The surface that the nanobody covered on the clostridial twitching motility protein PilT centred on a helix rich in glycine and alanine. Aromatic and aliphatic side chains lay alongside this helix, and a polar loop followed it.

Target sequence: MVTDMLKLFIGVKGSGKTKSLIDLVNKAVEASEGSVVCIEKGIKLRYDVNYRCRLINVDEYFVFDAGALYGFIAGILASNHDVTHVFVDSALRICNNDRDAFEKLLLSLDELSDSHKVDIVMTSSLPVEDADDIIKRYI

Starting nanobody sequence: EVQLVESGGGLVQPGGSLTLSCAASGFTFSDRLMAWYRQAPGKKRELVAFIDVDGFTFYMDSVKGRFTISRDNAKNSVYLQMNSLRAEDTAVYYCAALNTETLDLSWGQGTLVTVSS

Computed backbone of the complex, before any changes:
């Protein structure tokens, strides 16, 4: 299957990943016939993201590792079929910088995005030169 | 208005079993994703398992194969069957209800599970 519904933006701090994500979120809100969800750690994006996006601070939902993040996204998608896009800012940081868990998460979310036909877009502070074969699949 | 009341916690030996219950009121129970979370002393609260409106279940790896979540919509209740309990399962267990459209998350007061010899 050639469905590229999971995308990952990487780069060092200050490389513009979050600004690019915000632009994509706001475009998705304008184009989407359903719900757009944006997941972040903290409250950094509140004033930059279109109010029609459902902005989620993972700290309020006790999402502190990759397994919890997968479960959170899976639960939303299983119970709300109107979601068309899920955006995750600082995904590796949400995963406690656990690279192995993060890469397993990417594989699991790829499968989840395909089965629910939902676009998932993530950012992570990871230098491009540090990307291995798994990371390179989604950049 | 929303109320979630946990019960069934207690002291149990390693390898033992315990069933937690959560009685819900003040909302349409059949329309909510229901979850169990836990918080061990000095640790952050963490997801344990959830069950959605259609009966789809999810388990964190640490409990998969040992715990079973179930719901009974006629009794407005969600259950957590805990088998093969370990010391690291010691925690206060919280029932939670999530409205996946509004993302409102409601909590119970918790029930203490202690796994000790």

Residues were numbered sequentially along each chain, without an antibody scheme. All structures and binding outcomes were predictions, and none was tested by experiment.

In the starting design, binder residues Leu33, Phe50, Phe58 and Met60 lay along the target helix from Gly67 to Gly75. CDR3 reached target Arg54, Ile56, Tyr61, Ile76, Ser79 and Asn80, while framework residues met target Phe62 and Phe64. Each trial was made from, and compared with, the best design so far, termed the incumbent.

## Trial 1: Phe58Ser

Phe58Ser, applied to CDR2 of the starting design, yielded a much looser predicted binder. The phenylalanine had rested against target Tyr70 and Gly71, whereas the variant could not be placed reliably on the target. A small, polar serine probably could not cover this patch, and the starting design was kept.

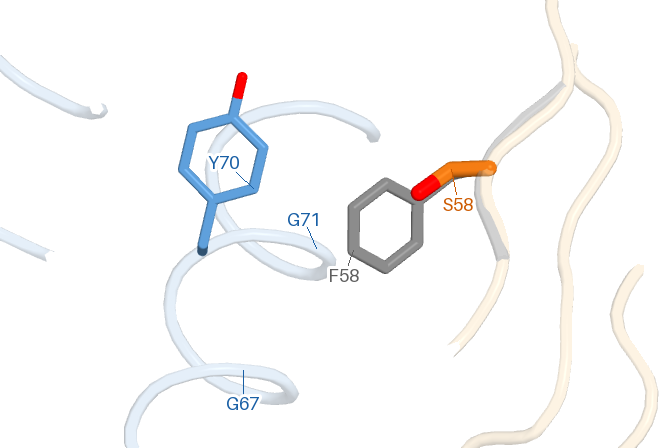
Phe58Ser, laid onto the earlier design's pose, with the old side chain in gray, the new in orange, and target Gly67, Tyr70 and Gly71 in blue. The close-ups each come from a single predicted structure, whose polar contacts are dashed; the text goes by what most predictions agree on, which may be fewer bonds.

## Trial 2: Asp52Thr

The predicted consequence of Asp52Thr in CDR2 was greatly strengthened binding. Aspartate had only grazed target Ala78 and Ser79, and threonine added just a light touch on Gly75. The contacts hardly explained the gain, although removing a charge beside an uncharged helix may have lowered the cost of shedding water. This variant became the incumbent.

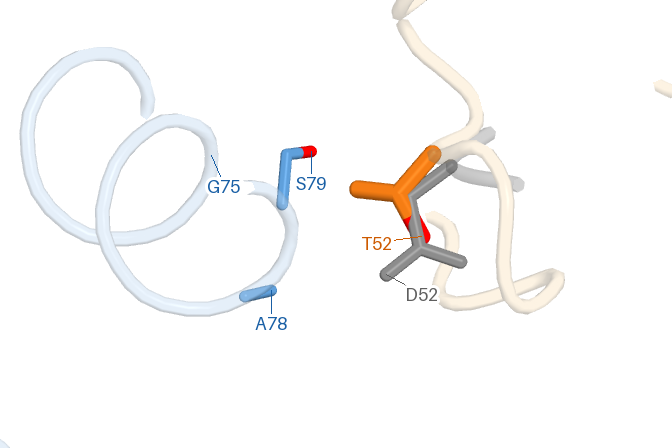
Asp52Thr beside target Gly75, Ala78 and Ser79.

## Trial 3: Glu101Phe

Glu101Phe in CDR3 was estimated to leave binding about unchanged. The glutamate's backbone hydrogen bond to target Arg54 gave way to packing of the phenylalanine against Asn80, possibly an even exchange. The replacement was not adopted.

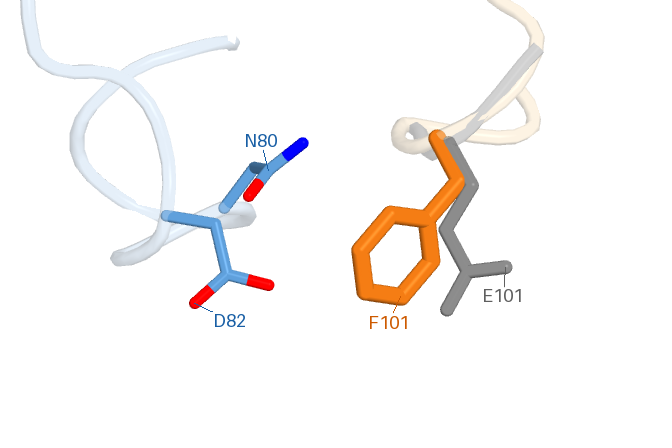
Glu101Phe near target Asn80 and Asp82.

## Trial 4: Leu103Met

Leu103Met in CDR3 yielded a much tighter predicted binder. Both residues contacted target Arg54 and Ile56 and made a backbone hydrogen bond to Tyr61, but methionine exchanged contact with Ile76 for packing against Tyr61 and Phe72. Its longer, flexible chain and polarizable sulfur plausibly suited this aromatic pocket. Although binder Thr100 lost its backbone hydrogen bond to target Asn80, Met103 was carried forward.

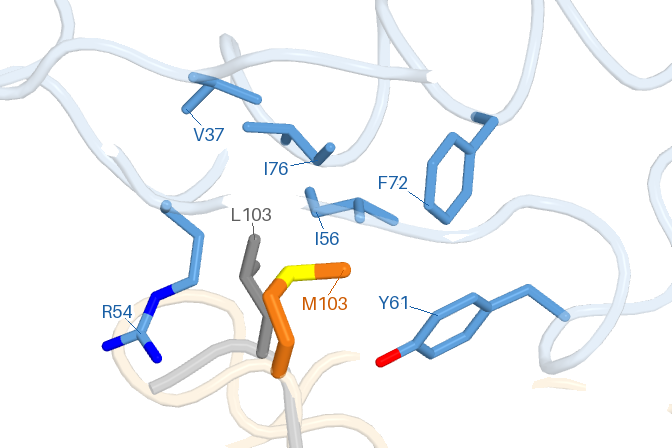
Leu103Met among target Val37, Arg54, Ile56, Tyr61, Phe72 and Ile76.

## Trial 5: Phe50Met and Thr102Asn

The computed consequence of Phe50Met with Thr102Asn was greatly weakened binding. Binder Phe50 had spanned target Gly71 and Gly75; methionine reached only Gly71, and binder Met60 lost target Gly67 and Ala68. Residue 102 merely brushed target Arg54 in either form. Glycines leave a helix backbone exposed, which may favor a flat ring, but neither replacement was tested alone. Both were discarded.

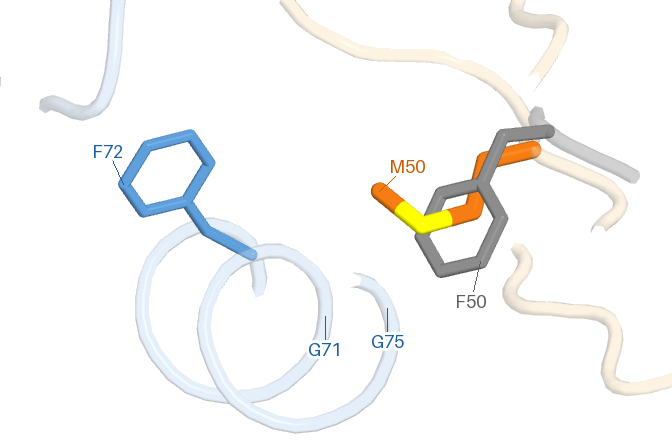
Phe50Met facing target Gly71, Phe72 and Gly75.

## Trial 6: Asp54Phe

Asp54Phe in CDR2 was estimated to diminish binding sharply. The binder's aspartate had lightly touched target Ala78 and His81. Phenylalanine settled against His81, and binder Phe56 gained contact with target Ala74. These added contacts did not explain the loss, and the incumbent stood.

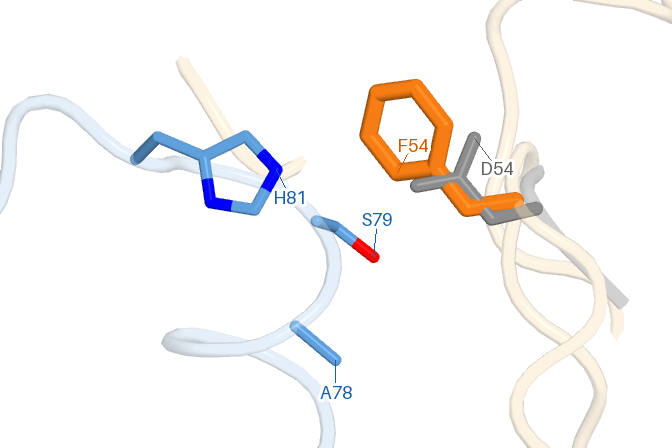
Asp54Phe beside target Ala78, Ser79 and His81.

## Trial 7: Val53Gly and Glu101Phe

Val53Gly and Glu101Phe together yielded a tighter predicted binder. Residue 53 had no stable target contact before or after. Phe101 this time kept the backbone hydrogen bond to target Arg54 while lying against Asn80 and Asp82. Binder Thr100 also gained contact with target Ile76 and recovered its bond to Asn80.

Glycine may have let CDR2 relax, but Val53Gly was never tried alone, and the neutral result for Glu101Phe preceded Met103. The gain therefore belonged to the pair, and both entered the incumbent.

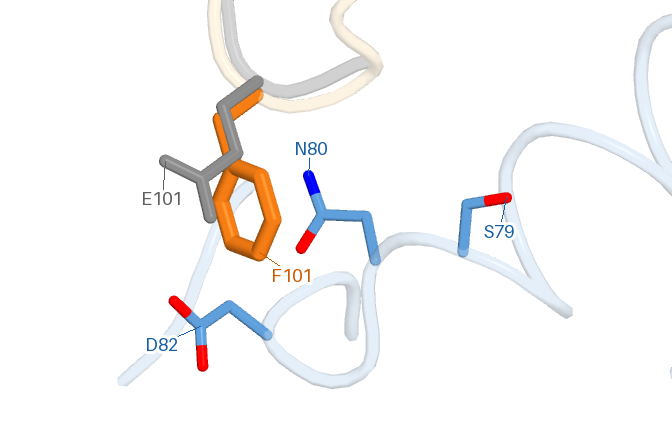
Glu101Phe with target Ser79, Asn80 and Asp82.

## Trial 8: Phe58Met and Phe101Asn

The modelled consequence of Phe58Met with Phe101Asn was weakened binding. Met58 still met target Tyr70 and Gly71. Asn101 kept the backbone bond to target Arg54 but traded packing against Asn80 and Asp82 for a hydrogen bond to Asn80. Losing either ring could have been responsible, and neither replacement was retained.

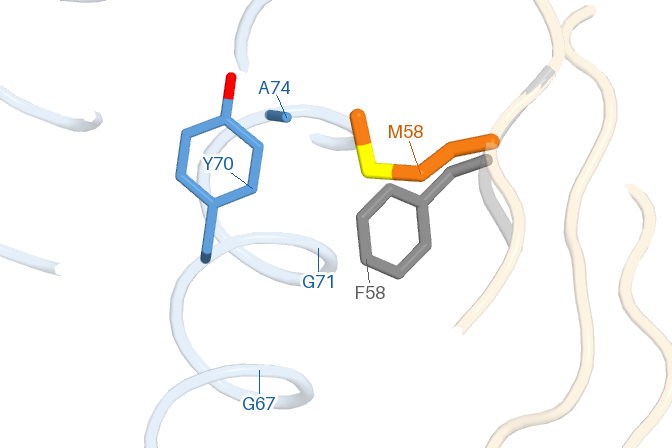
Phe58Met near target Gly67, Tyr70, Gly71 and Ala74.

## Trial 9: Leu33Val and Phe58Leu

Leu33Val with Phe58Leu was estimated to diminish binding greatly. In CDR1, Leu33 had rested on target Gly75, whereas the shorter valine only skimmed Gly75 and Ser79. Leu58 still contacted target Tyr70 and Gly71, but binder Met60 lost target Ala68. The two smaller side chains probably covered the helix less closely, and the pair was rejected.

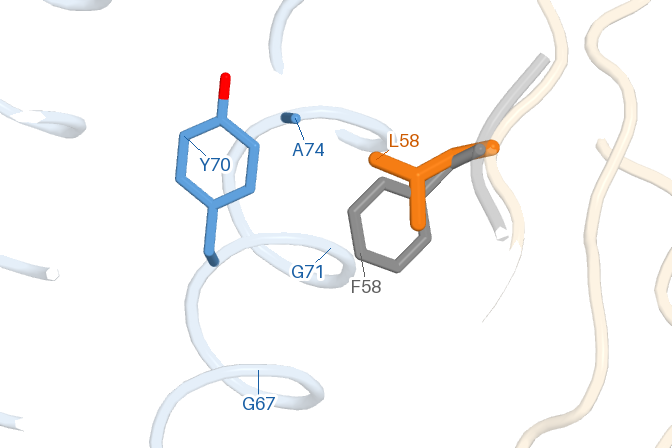
Phe58Leu near target Gly67, Tyr70, Gly71 and Ala74.

## Trial 10: Leu33Trp and Phe101Tyr

Leu33Trp and Phe101Tyr, applied to the incumbent, yielded a looser predicted binder. Tryptophan extended the contact at target Gly75 to Phe72 and Ile76, while Tyr101 kept Arg54 and Asn80 but lost Asp82. Binder Tyr37 gained a hydrogen bond to the backbone of target Tyr61, yet binder Thr100 and Met103 both lost Ile76. The bulky indole may have displaced CDR3, although its effect was not isolated. The incumbent remained.

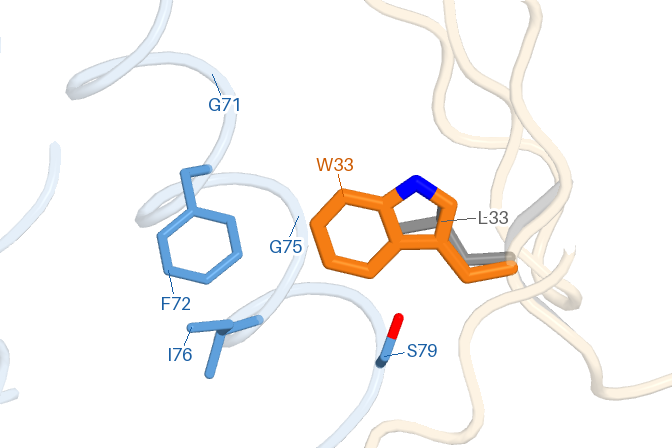
Leu33Trp facing target Gly71, Phe72, Gly75, Ile76 and Ser79.

## Trial 11: Leu33Trp and Phe56Tyr

The predicted consequence of Leu33Trp with Phe56Tyr was much weaker binding. Here tryptophan, like leucine, contacted only target Gly75. Tyr56 added target Ala74 to the existing contact with Ala78, and binder Thr100 again lost target Ile76. That loss in both tryptophan variants suggested crowding, though the new hydroxyl at 56 might also have been costly. Neither replacement was kept.

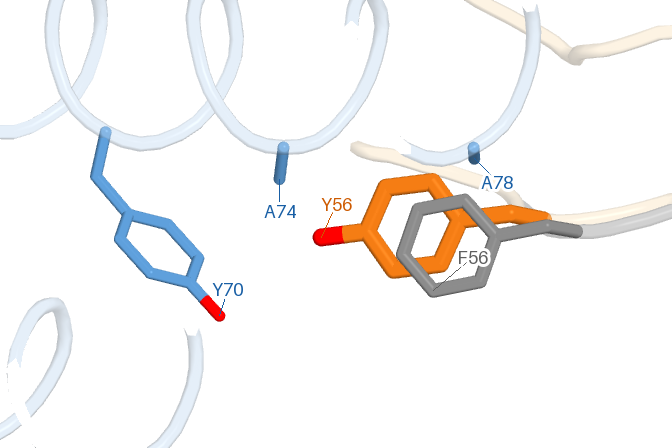
Phe56Tyr beside target Tyr70, Ala74 and Ala78.

## Trial 12: Met103Leu

The reversion Met103Leu was estimated to diminish binding greatly. Leucine retained target Arg54, Ile56 and the backbone bond to Tyr61, but gave up packing against Tyr61, Phe72 and Ile76. Binder Leu98, Thr100 and Phe101 also lost packing against target Tyr61, Ile76 and Asn80, respectively. Methionine thus appeared to help seat the whole loop, and it stayed.

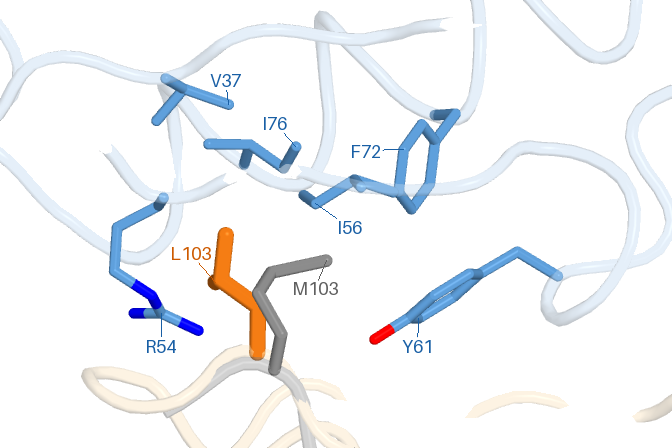
Met103Leu among target Val37, Arg54, Ile56, Tyr61, Phe72 and Ile76.

## Trial 13: Phe101Arg

Phe101Arg yielded a binder predicted to be roughly equivalent to the incumbent. Arginine preserved the backbone bond to target Arg54 and the packing against Asn80, added a hydrogen bond to Asn80, and formed a salt bridge with Asp82. The cost of desolvating and ordering the long side chain may have offset these polar bonds. Phe101 was retained.

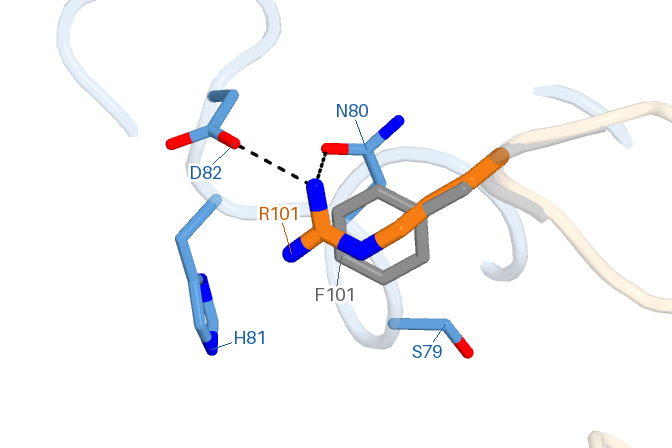
Phe101Arg with target Ser79, Asn80, His81 and Asp82.

## Trial 14: Leu105Ile

The computed consequence of Leu105Ile in CDR3 was essentially preserved binding. Both isomers lay against target Tyr61, apparently supplying similar hydrophobic cover. A new hydrogen bond from binder Tyr37 to the Tyr61 backbone brought no evident benefit, and Leu105 stayed.

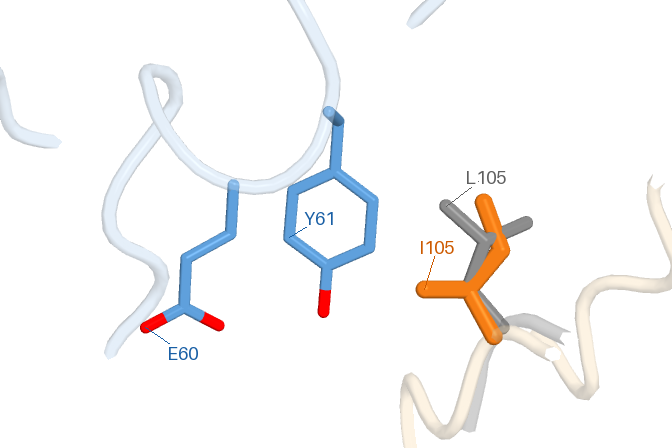
Leu105Ile beside target Glu60 and Tyr61.

## Trial 15: Thr102Pro

Thr102Pro in CDR3 was estimated to diminish binding severely. Threonine had only grazed target Arg54, yet no reliable bound arrangement emerged for the variant. Proline restricts the backbone and lacks an amide hydrogen, so it may have distorted the flanking binder residues, both of which bonded to the target through their backbones. It was rejected.

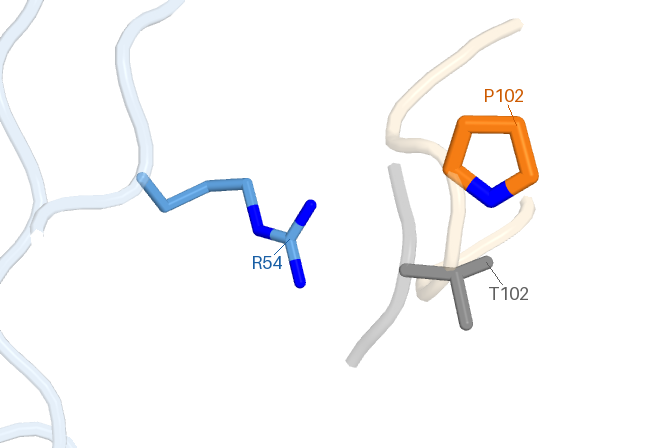
Thr102Pro near target Arg54.

## Trial 16: Thr100Leu and Leu105Met

Thr100Leu with Leu105Met yielded a much looser predicted binder. Leu100 kept target Ile76 and Ser79, but its backbone bonded to Arg54 instead of Asn80, while Met105 remained on Tyr61. Binder Tyr37 gained a bond to the target Tyr61 backbone, but binder Leu33 lost target Gly75, and binder Met103 lost target Arg54 and Ile76. The new side chains may together have unsettled their neighbors, and both were discarded.

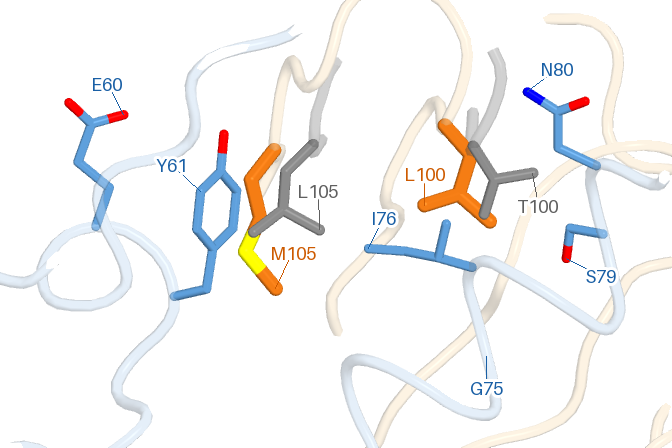
Thr100Leu and Leu105Met with target Glu60, Tyr61, Gly75, Ile76, Ser79 and Asn80.

## Trial 17: Thr100Gly

The modelled consequence of Thr100Gly was weakened binding. Glycine kept the backbone bond to target Asn80 but lost the packing against Ile76 and Ser79. Binder Phe56 and Leu98 also parted from target Ala78 and Tyr61, respectively. Removing the side chain probably left a gap and a more mobile loop, and threonine was retained.

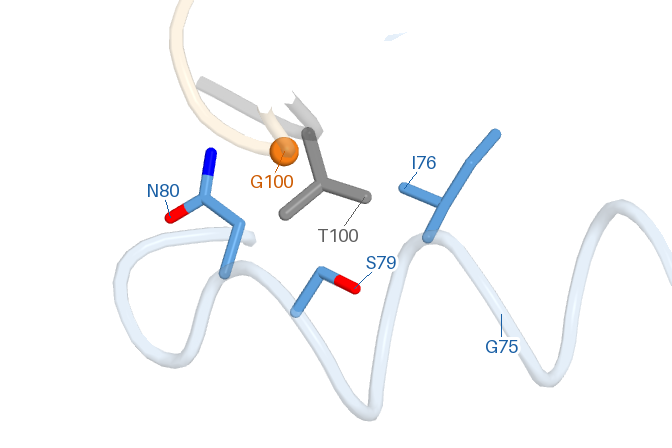
Thr100Gly near target Gly75, Ile76, Ser79 and Asn80.

## The preferred design and its interface

The best design overall came from trial 7 and carried Asp52Thr, Val53Gly, Glu101Phe and Leu103Met. It had a confidently modelled interface and was predicted to bind far better than the start.

Final sequence: EVQLVESGGGLVQPGGSLTLSCAASGFTFSDRLMAWYRQAPGKKRELVAFITGDGFTFYMDSVKGRFTISRDNAKNSVYLQMNSLRAEDTAVYYCAALNTFTMDLSWGQGTLVTVSS

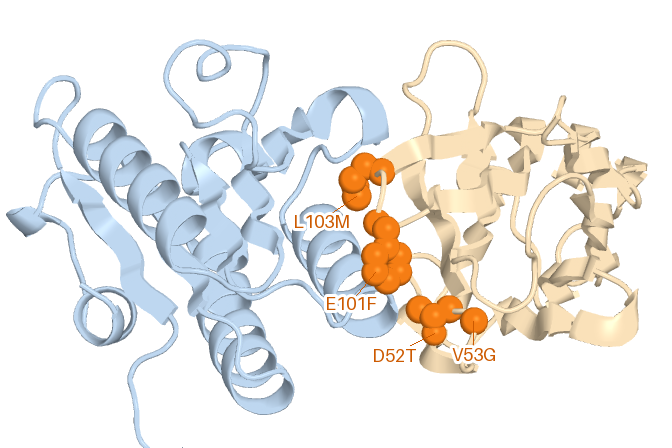
The final complex, with the target in pale blue, the binder in pale orange and the side chains that differ from the start as orange spheres.

The predictions favored close hydrophobic cover of the target helix by binder Leu33, Phe50, Phe56, Phe58 and Met60, with neutral threonine rather than aspartate at 52. In CDR3 they favored flexible methionine at 103, reaching target Tyr61 and Phe72, and compact threonine at 100. Binder position 101 accepted phenylalanine or arginine, and 105 leucine or isoleucine, while Gly53 was supported only as part of a pair. Binder Tyr37, Lys44, Arg45 and Trp107 covered target Phe62 and Phe64 but were never varied.

The predictions disfavored binder serine at 58, phenylalanine at 54, glycine at 100, proline at 102 and leucine at 103. Less certainly, because the evidence came from paired replacements, they argued against resizing Leu33, enlarging Thr100, adding a hydroxyl to Phe56, or exchanging the rings at 50 and 58 for aliphatic chains.